Q: The target is a BPP domain-containing protein from Pseudonocardiaceae: MFIAILAGQHPAVATGYPQVDARVETPGLFDDAEGGNADADDPAIWVNERDPSRSIVFATASSQGDNTFAAYDLPGRYRTSFQVKYGNDLVQESDGAAVIDTGLGPRSPHGLLVVQDGDNSGEPRDSTNFKFVRWDDVSHAIR

The starting minibinder is: MSRRLDLSPFEEGGPPEDQAEVLREAIDRAGELARRYPSERIARAQASQIRFLRRAVRHKEEEARRRRAQ

Folding the sequences together gives this model.
Amino acid sequence: MFIAILAGQHPAVATGYPQVDARVETPGLFDDAEGGNADADDPAIWVNERDPSRSIVFATASSQGDNTFAAYDLPGRYRTSFQVKYGNDLVQESDGAAVIDTGLGPRSPHGLLVVQDGDNSGEPRDSTNFKFVRWDDVSHAIR
Amino acid sequence: MSRRLDLSPFEEGGPPEDQAEVLREAIDRAGELARRYPSERIARAQASQIRFLRRAVRHKEEEARRRRAQ
Repeated sequence: MFIAILAGQHPAVATGYPQVDARVETPGLFDDAEGGNADADDPAIWVNERDPSRSIVFATASSQGDNTFAAYDLPGRYRTSFQVKYGNDLVQESDGAAVIDTGLGPRSPHGLLVVQDGDNSGEPRDSTNFKFVRWDDVSHAIR
Repeated sequence: MSRRLDLSPFEEGGPPEDQAEVLREAIDRAGELARRYPSERIARAQASQIRFLRRAVRHKEEEARRRRAQ
């Protein structure tokens, strides 16, 4: 991956990681205990039932910024990083994620990645929500 | 036949009660996968997902209570 500090690049992405668009977000929530205490070591997993050795693990990638998720293979080898956004609202300070696996009907036939957004844009301070990303969009981004 | 989660409650910002039910079904599914595939890495990640999903369920239940109080 070439990290672009190239003249002429337009400004929406500072890092160069692939960005995945969430399809749905929930209403913003006011300051409560769920938004205050993130565990940086809380992985998510997509289990490959056809070949469990090809399952994919996701974690927040704090060494790459507060707005990035990393994907790993099951032995723990790093594969890539990506960011989640809704419109121009990048998921930041996430305190967790989960994969909702296959069988979610025709709009999400292979499931979803759910992420918590710790700094939901346009909401009062400490507002959080959840973003829902189609699995097919995640899988394309992390090839 | 495995259960299928219906995502329509999350499309268009559906009711928090229905969203909570989808999340509860996801919790049950995560537990099933942890038992079915006994890899320690899979089971650990599923335990982490279950903790996340339980927080999300509690959050949606609180949202539902607030909406009923309006």

A: All structures here are modelled, so every effect on binding is a prediction rather than a measurement.

Q: Would R55K be a predicted gain or loss for binding?

A: Neither. Binder R55, on helix 2, forms a salt bridge with target D95. Lysine, also long and positive, keeps it. The starting design remains the template.

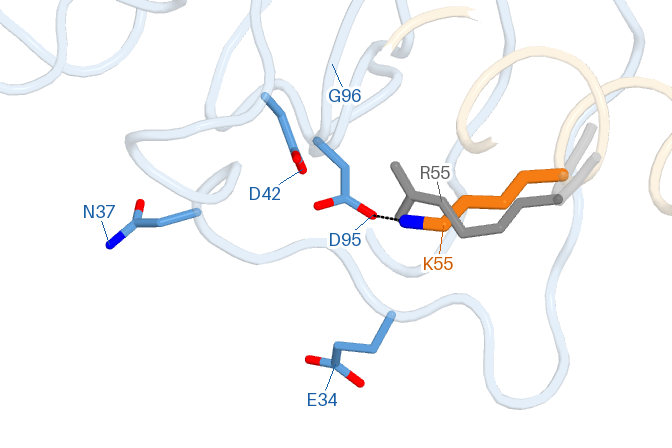
R55K near target D95 and D42, with the old side chain gray, the new one orange and target residues blue. These views use one predicted model apiece and draw its polar contacts as dashes; the text goes by what most predictions agree on, which may be fewer bonds.

Q: Is R55N predicted to be better, worse or the same?

A: Worse. Asparagine loses the salt bridge and only grazes target G35, G36 and F130. It is probably too short to offer a replacement contact.

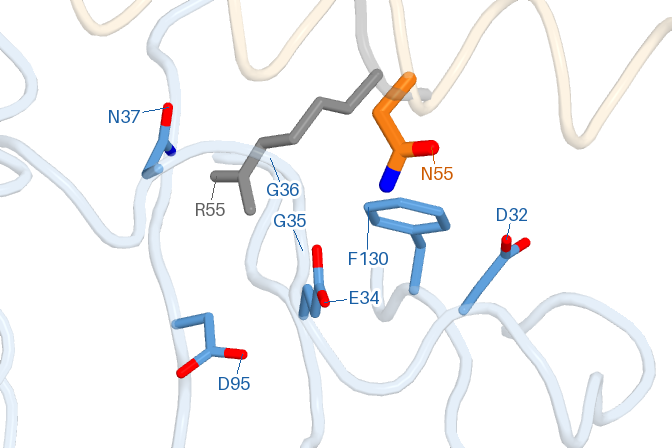
R55N near target G35, G36, D95 and F130.

Q: With L5E, Y37L and S48K, is modelled binding tightened or loosened?

A: Greatly loosened, by the look of it, with no reliable pose. In the template, loop residue L5 lies against target I100, Y37 hydrogen-bonds to target E49, and S48 to the backbone of target P43. Added charges or the missing hydroxyls could each be responsible.

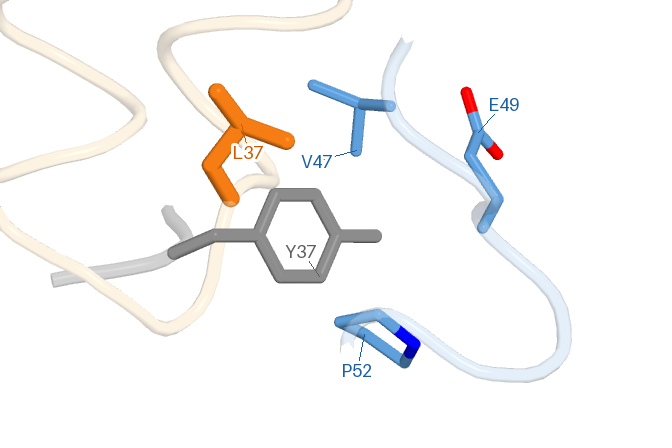
Y37L near target V47, E49 and P52.

Q: How would you categorise the predicted effect of F10I, R41I and I42V?

A: Strongly affinity-reducing. Binder R41 hydrogen-bonds to the backbone of target L74 and P75, which isoleucine's side chain cannot do. Next door, I42 rests on target I45 and L74, while the smaller valine only brushes the surface. Loop position 10 trades target V24 for L112. The blame cannot be divided.

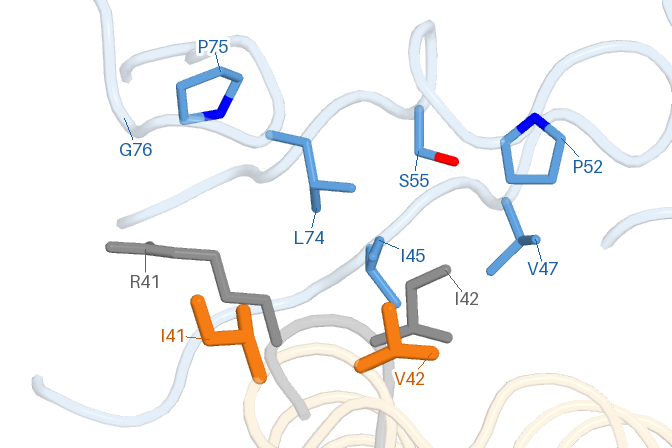
R41I and I42V near target I45, V47, L74 and P75.

Q: Should I worry that R4Y, L5P and Y37V might wreck binding?

A: Binding is predicted to worsen, though not collapse. Proline lacks the amide hydrogen, and L5's backbone bond to target G103 disappears, along with its packing. V37 keeps target P52 but loses V47 and E49. Position 4 makes little contact either way, so the other mutations are likelier causes.

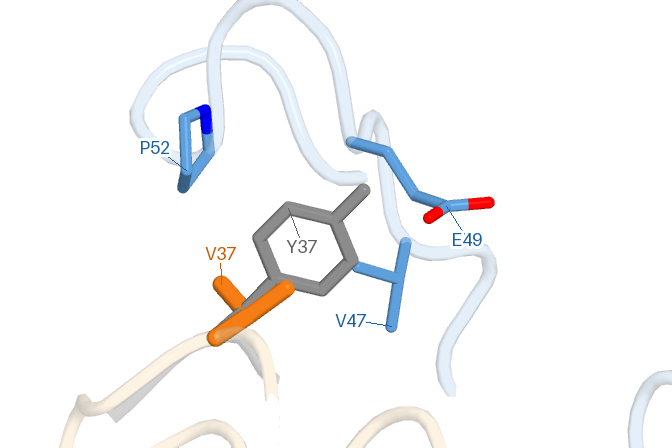
Y37V near target V47, E49 and P52.

Q: Would F10S, L23F and R55L be a gain or a loss?

A: A large predicted loss, and no dependable pose emerges. Serine removes a ring that sits on target V24 and F132, leucine cannot form the salt bridge with target D95, and phenylalanine adds bulk to helix 1 near target I100. Any of these could contribute.

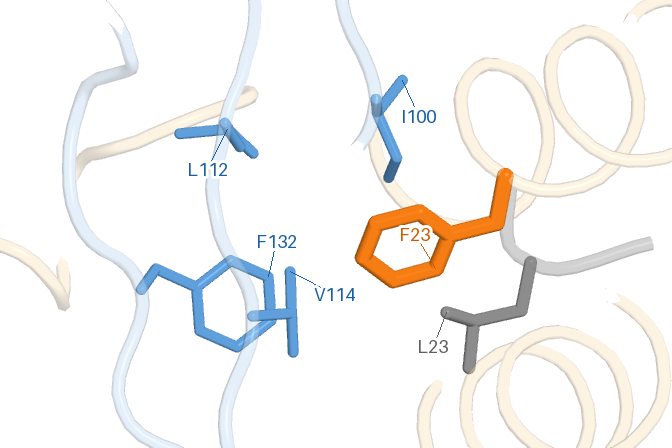
L23F near target I100, L112, V114 and F132.

Q: Is E12I better, worse or the same as the template?

A: Better, in the prediction. Neither side chain at this loop position holds a steady target contact here, so the contacts do not explain it. The E12I design becomes the template.

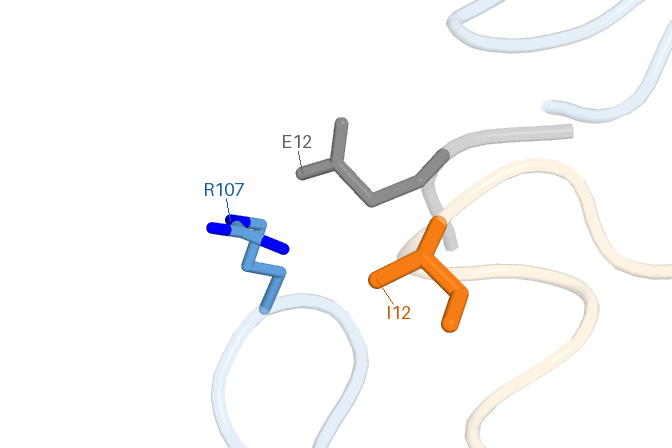
E12I near target R107, with the old binder laid onto the new pose.

Q: Do E11D, Q49S and E63I tighten or loosen binding?

A: They loosen it sharply in the model, and the pose shifts. Binder Q49, on helix 2, hydrogen-bonds to the backbone of target I45 and V99; serine, apparently too short, loses both bonds. D11 exchanges a salt bridge with target R107 for a backbone hydrogen bond, and position 63 leaves target P27.

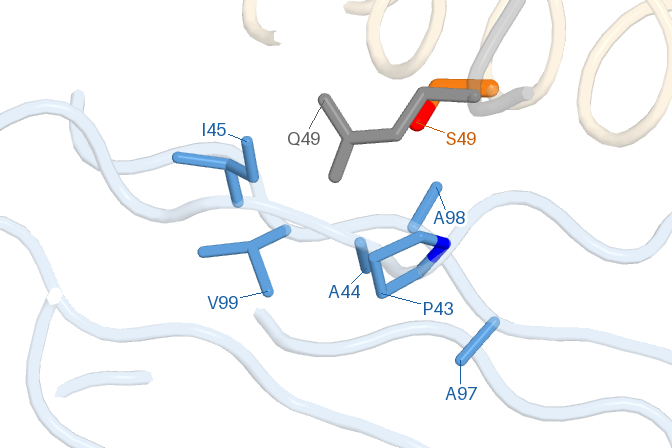
Q49S near target I45, A97, A98 and V99.

Q: Is A45E affinity-enhancing, affinity-reducing or neutral?

A: Affinity-reducing, as computed. Glutamate still touches target P43 and I45, but contacts elsewhere go, including binder E11's salt bridge. A larger, charged group against this nonpolar patch may unsettle the fit.

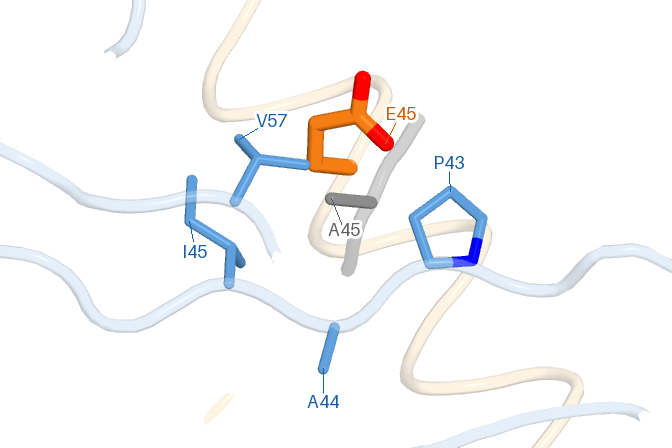
A45E near target P43, A44 and I45.

Q: I'm worried E11D, K60L and E63I might hurt binding. Should I be?

A: No, they are predicted to enhance it. D11 keeps the salt bridge to target R107. On helix 2, L60 settles on target T26, which lysine only skimmed, and I63 covers target L29 as well as P27. Binder H59 and E62 also gain contacts with this loop. Hydrophobic packing plausibly helps, though no mutation is isolated.

E11D and E63I also appeared alongside Q49S, which casts suspicion on that serine. This design becomes the template.

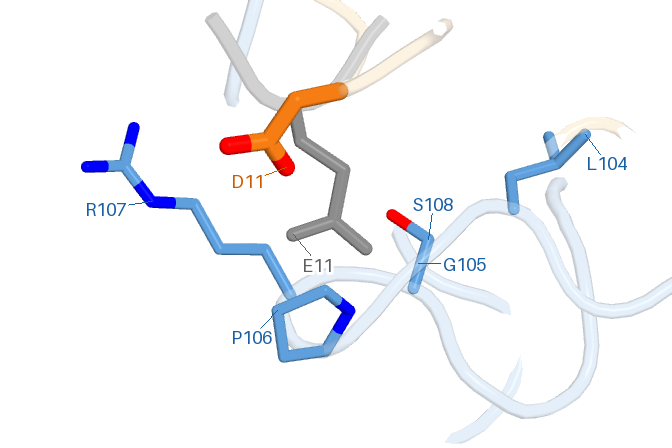
E11D near target G105, P106 and R107.

Q: Would R55M be a gain or a loss?

A: Neither, in the prediction. Methionine gives up the salt bridge with target D95 but lies against target G35, A38, Q116 and F130. Taken with lysine and asparagine, this suggests that reach matters more than charge. The template keeps arginine.

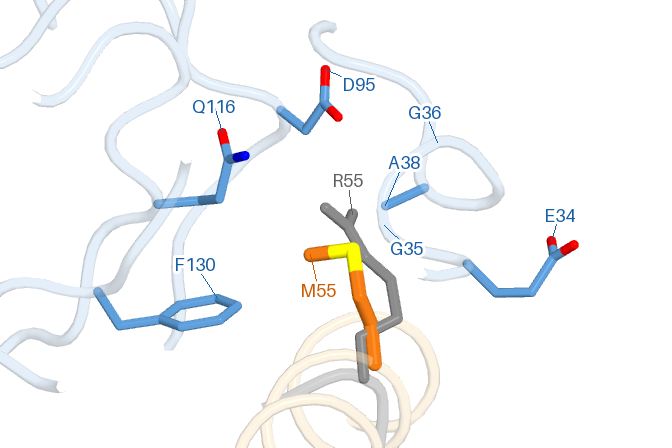
R55M near target G35, A38, D95, Q116 and F130.

Q: Does E62V come out better, worse or the same?

A: About the same computed binding. Both side chains rest on target L29, so the charge seems dispensable. The mutation is not kept.

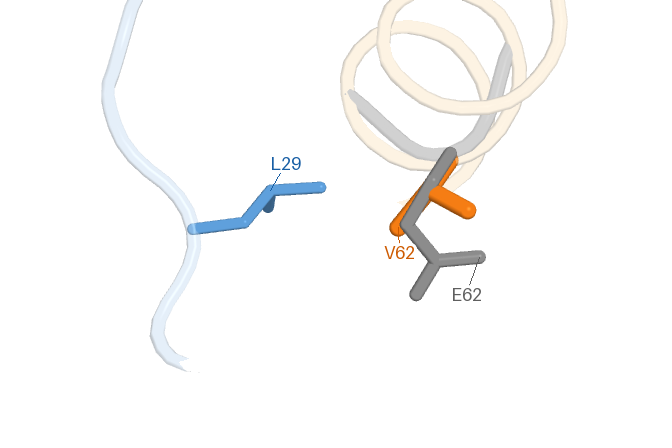
E62V near target L29.

Q: With R29Q, is predicted binding tightened or loosened?

A: Seemingly neither. Binder R29, on helix 1, forms salt bridges with target E49 and D101. Glutamine instead hydrogen-bonds to the backbone of that aspartate, which may compensate. The template is unchanged.

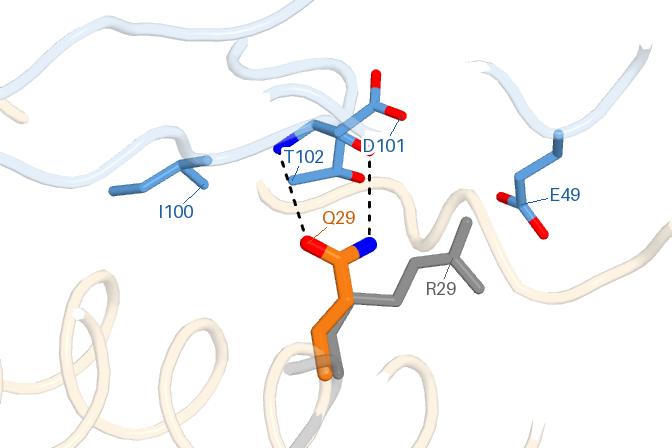
R29Q near target E49 and D101.

Q: Which category does H59V fall into?

A: Affinity-neutral, as modelled. Histidine hydrogen-bonds to target T26 and P27 and touches L29, N129 and F130; valine keeps only F130. The contacts do not explain why this costs so little. Histidine stays.

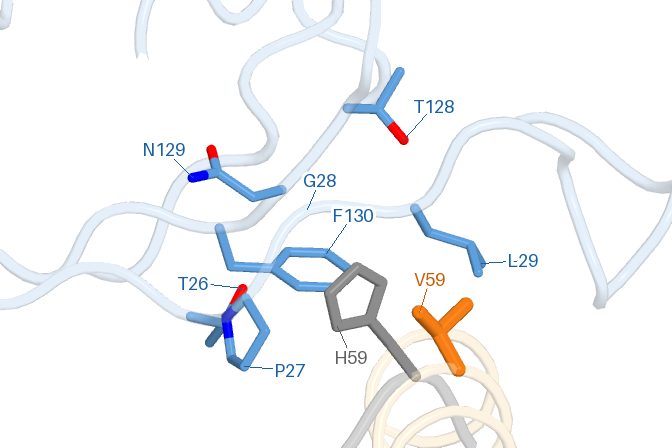
H59V near target T26, P27, L29 and F130.

Q: Should I be worried about Q49F?

A: Yes, binding is predicted to worsen severely, leaving no credible pose. Glutamine fits against target A44, I45 and A98 while bonding to exposed backbone. A phenyl ring cannot make those hydrogen bonds and is probably too bulky.

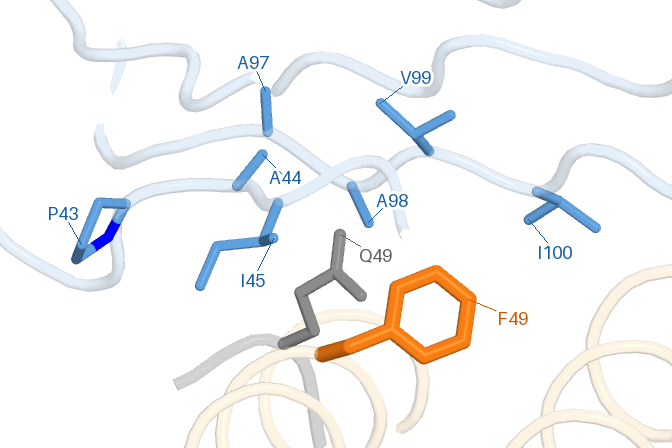
Q49F near target A44, I45, A98 and V99.

Q: Would F52A be a gain or a loss?

A: A large predicted loss, with no reliable placement on the target. Binder F52 fills a site formed by target G96, A97, A98, V114, V115, Q116 and F130. A methyl group would leave it mostly empty, presumably removing a hydrophobic anchor.

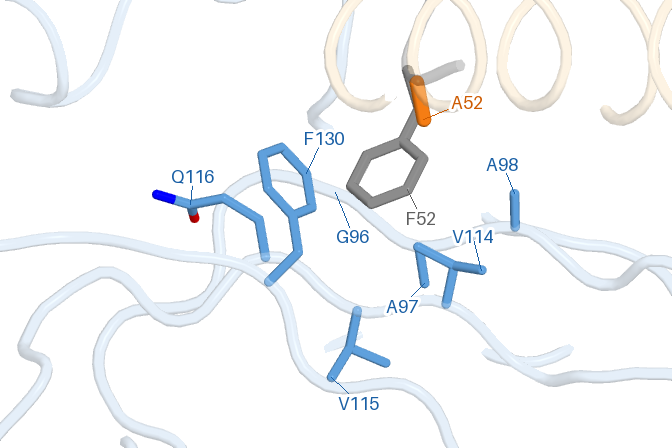
F52A near target A98, V114, Q116 and F130.

Q: Is the design with S48M, A56E and R67K better, worse or the same?

A: Far worse in the prediction, which finds no trustworthy pose. Methionine removes binder S48's hydroxyl and adds bulk beside target D42 and P43. Glutamate puts charge where binder A56 meets target F130. R67 only brushes target P27, so its conservative swap is the least likely cause.

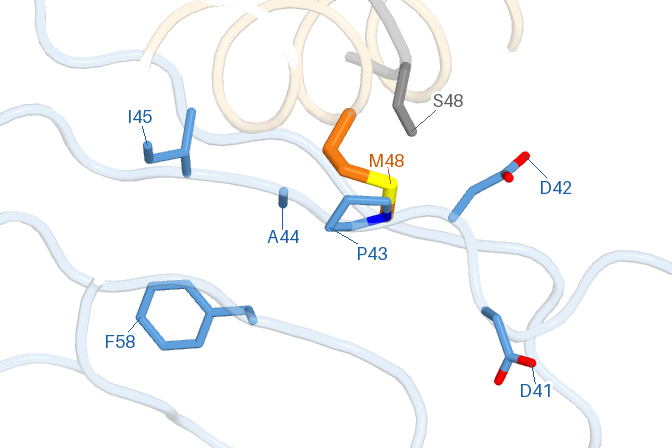
S48M near target D42 and P43, with the variant laid onto the earlier design's pose.

Q: Which design is best overall?

A: The one carrying E11D, E12I, K60L and E63I, predicted to bind better than the start and with a confidently modelled interface. In this complex, binder I12 does rest on target V24 and L112.

Its sequence is: MSRRLDLSPFDIGGPPEDQAEVLREAIDRAGELARRYPSERIARAQASQIRFLRRAVRHLEEIARRRRAQ

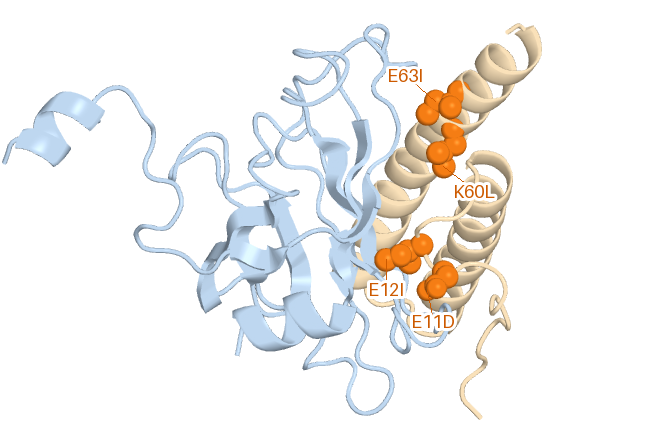
The final complex, with the target pale blue, the binder pale orange and side chains that differ from the start as orange spheres.

Q: What does this target want from a binder?

A: The predictions favor an interface centered on helix 2: a large aromatic at 52 for the site around target A98, V114 and F130, and glutamine at 49 to hydrogen-bond with the target backbone. Position 45 does better with alanine than glutamate, while 55 suits a long side chain, positive or nonpolar.

With evidence only from combined mutations, they also favor hydrophobic residues at 60 and 63 against the target's T26–L29 loop, keeping Y37, R41 and I42, and keeping 48 and 56 small. Positions 29, 59 and 62 tolerate the substitutions tried. They disfavor shrinking F52, replacing Q49, putting a short polar residue at 55, and adding bulk or charge where the helix lies close to the target.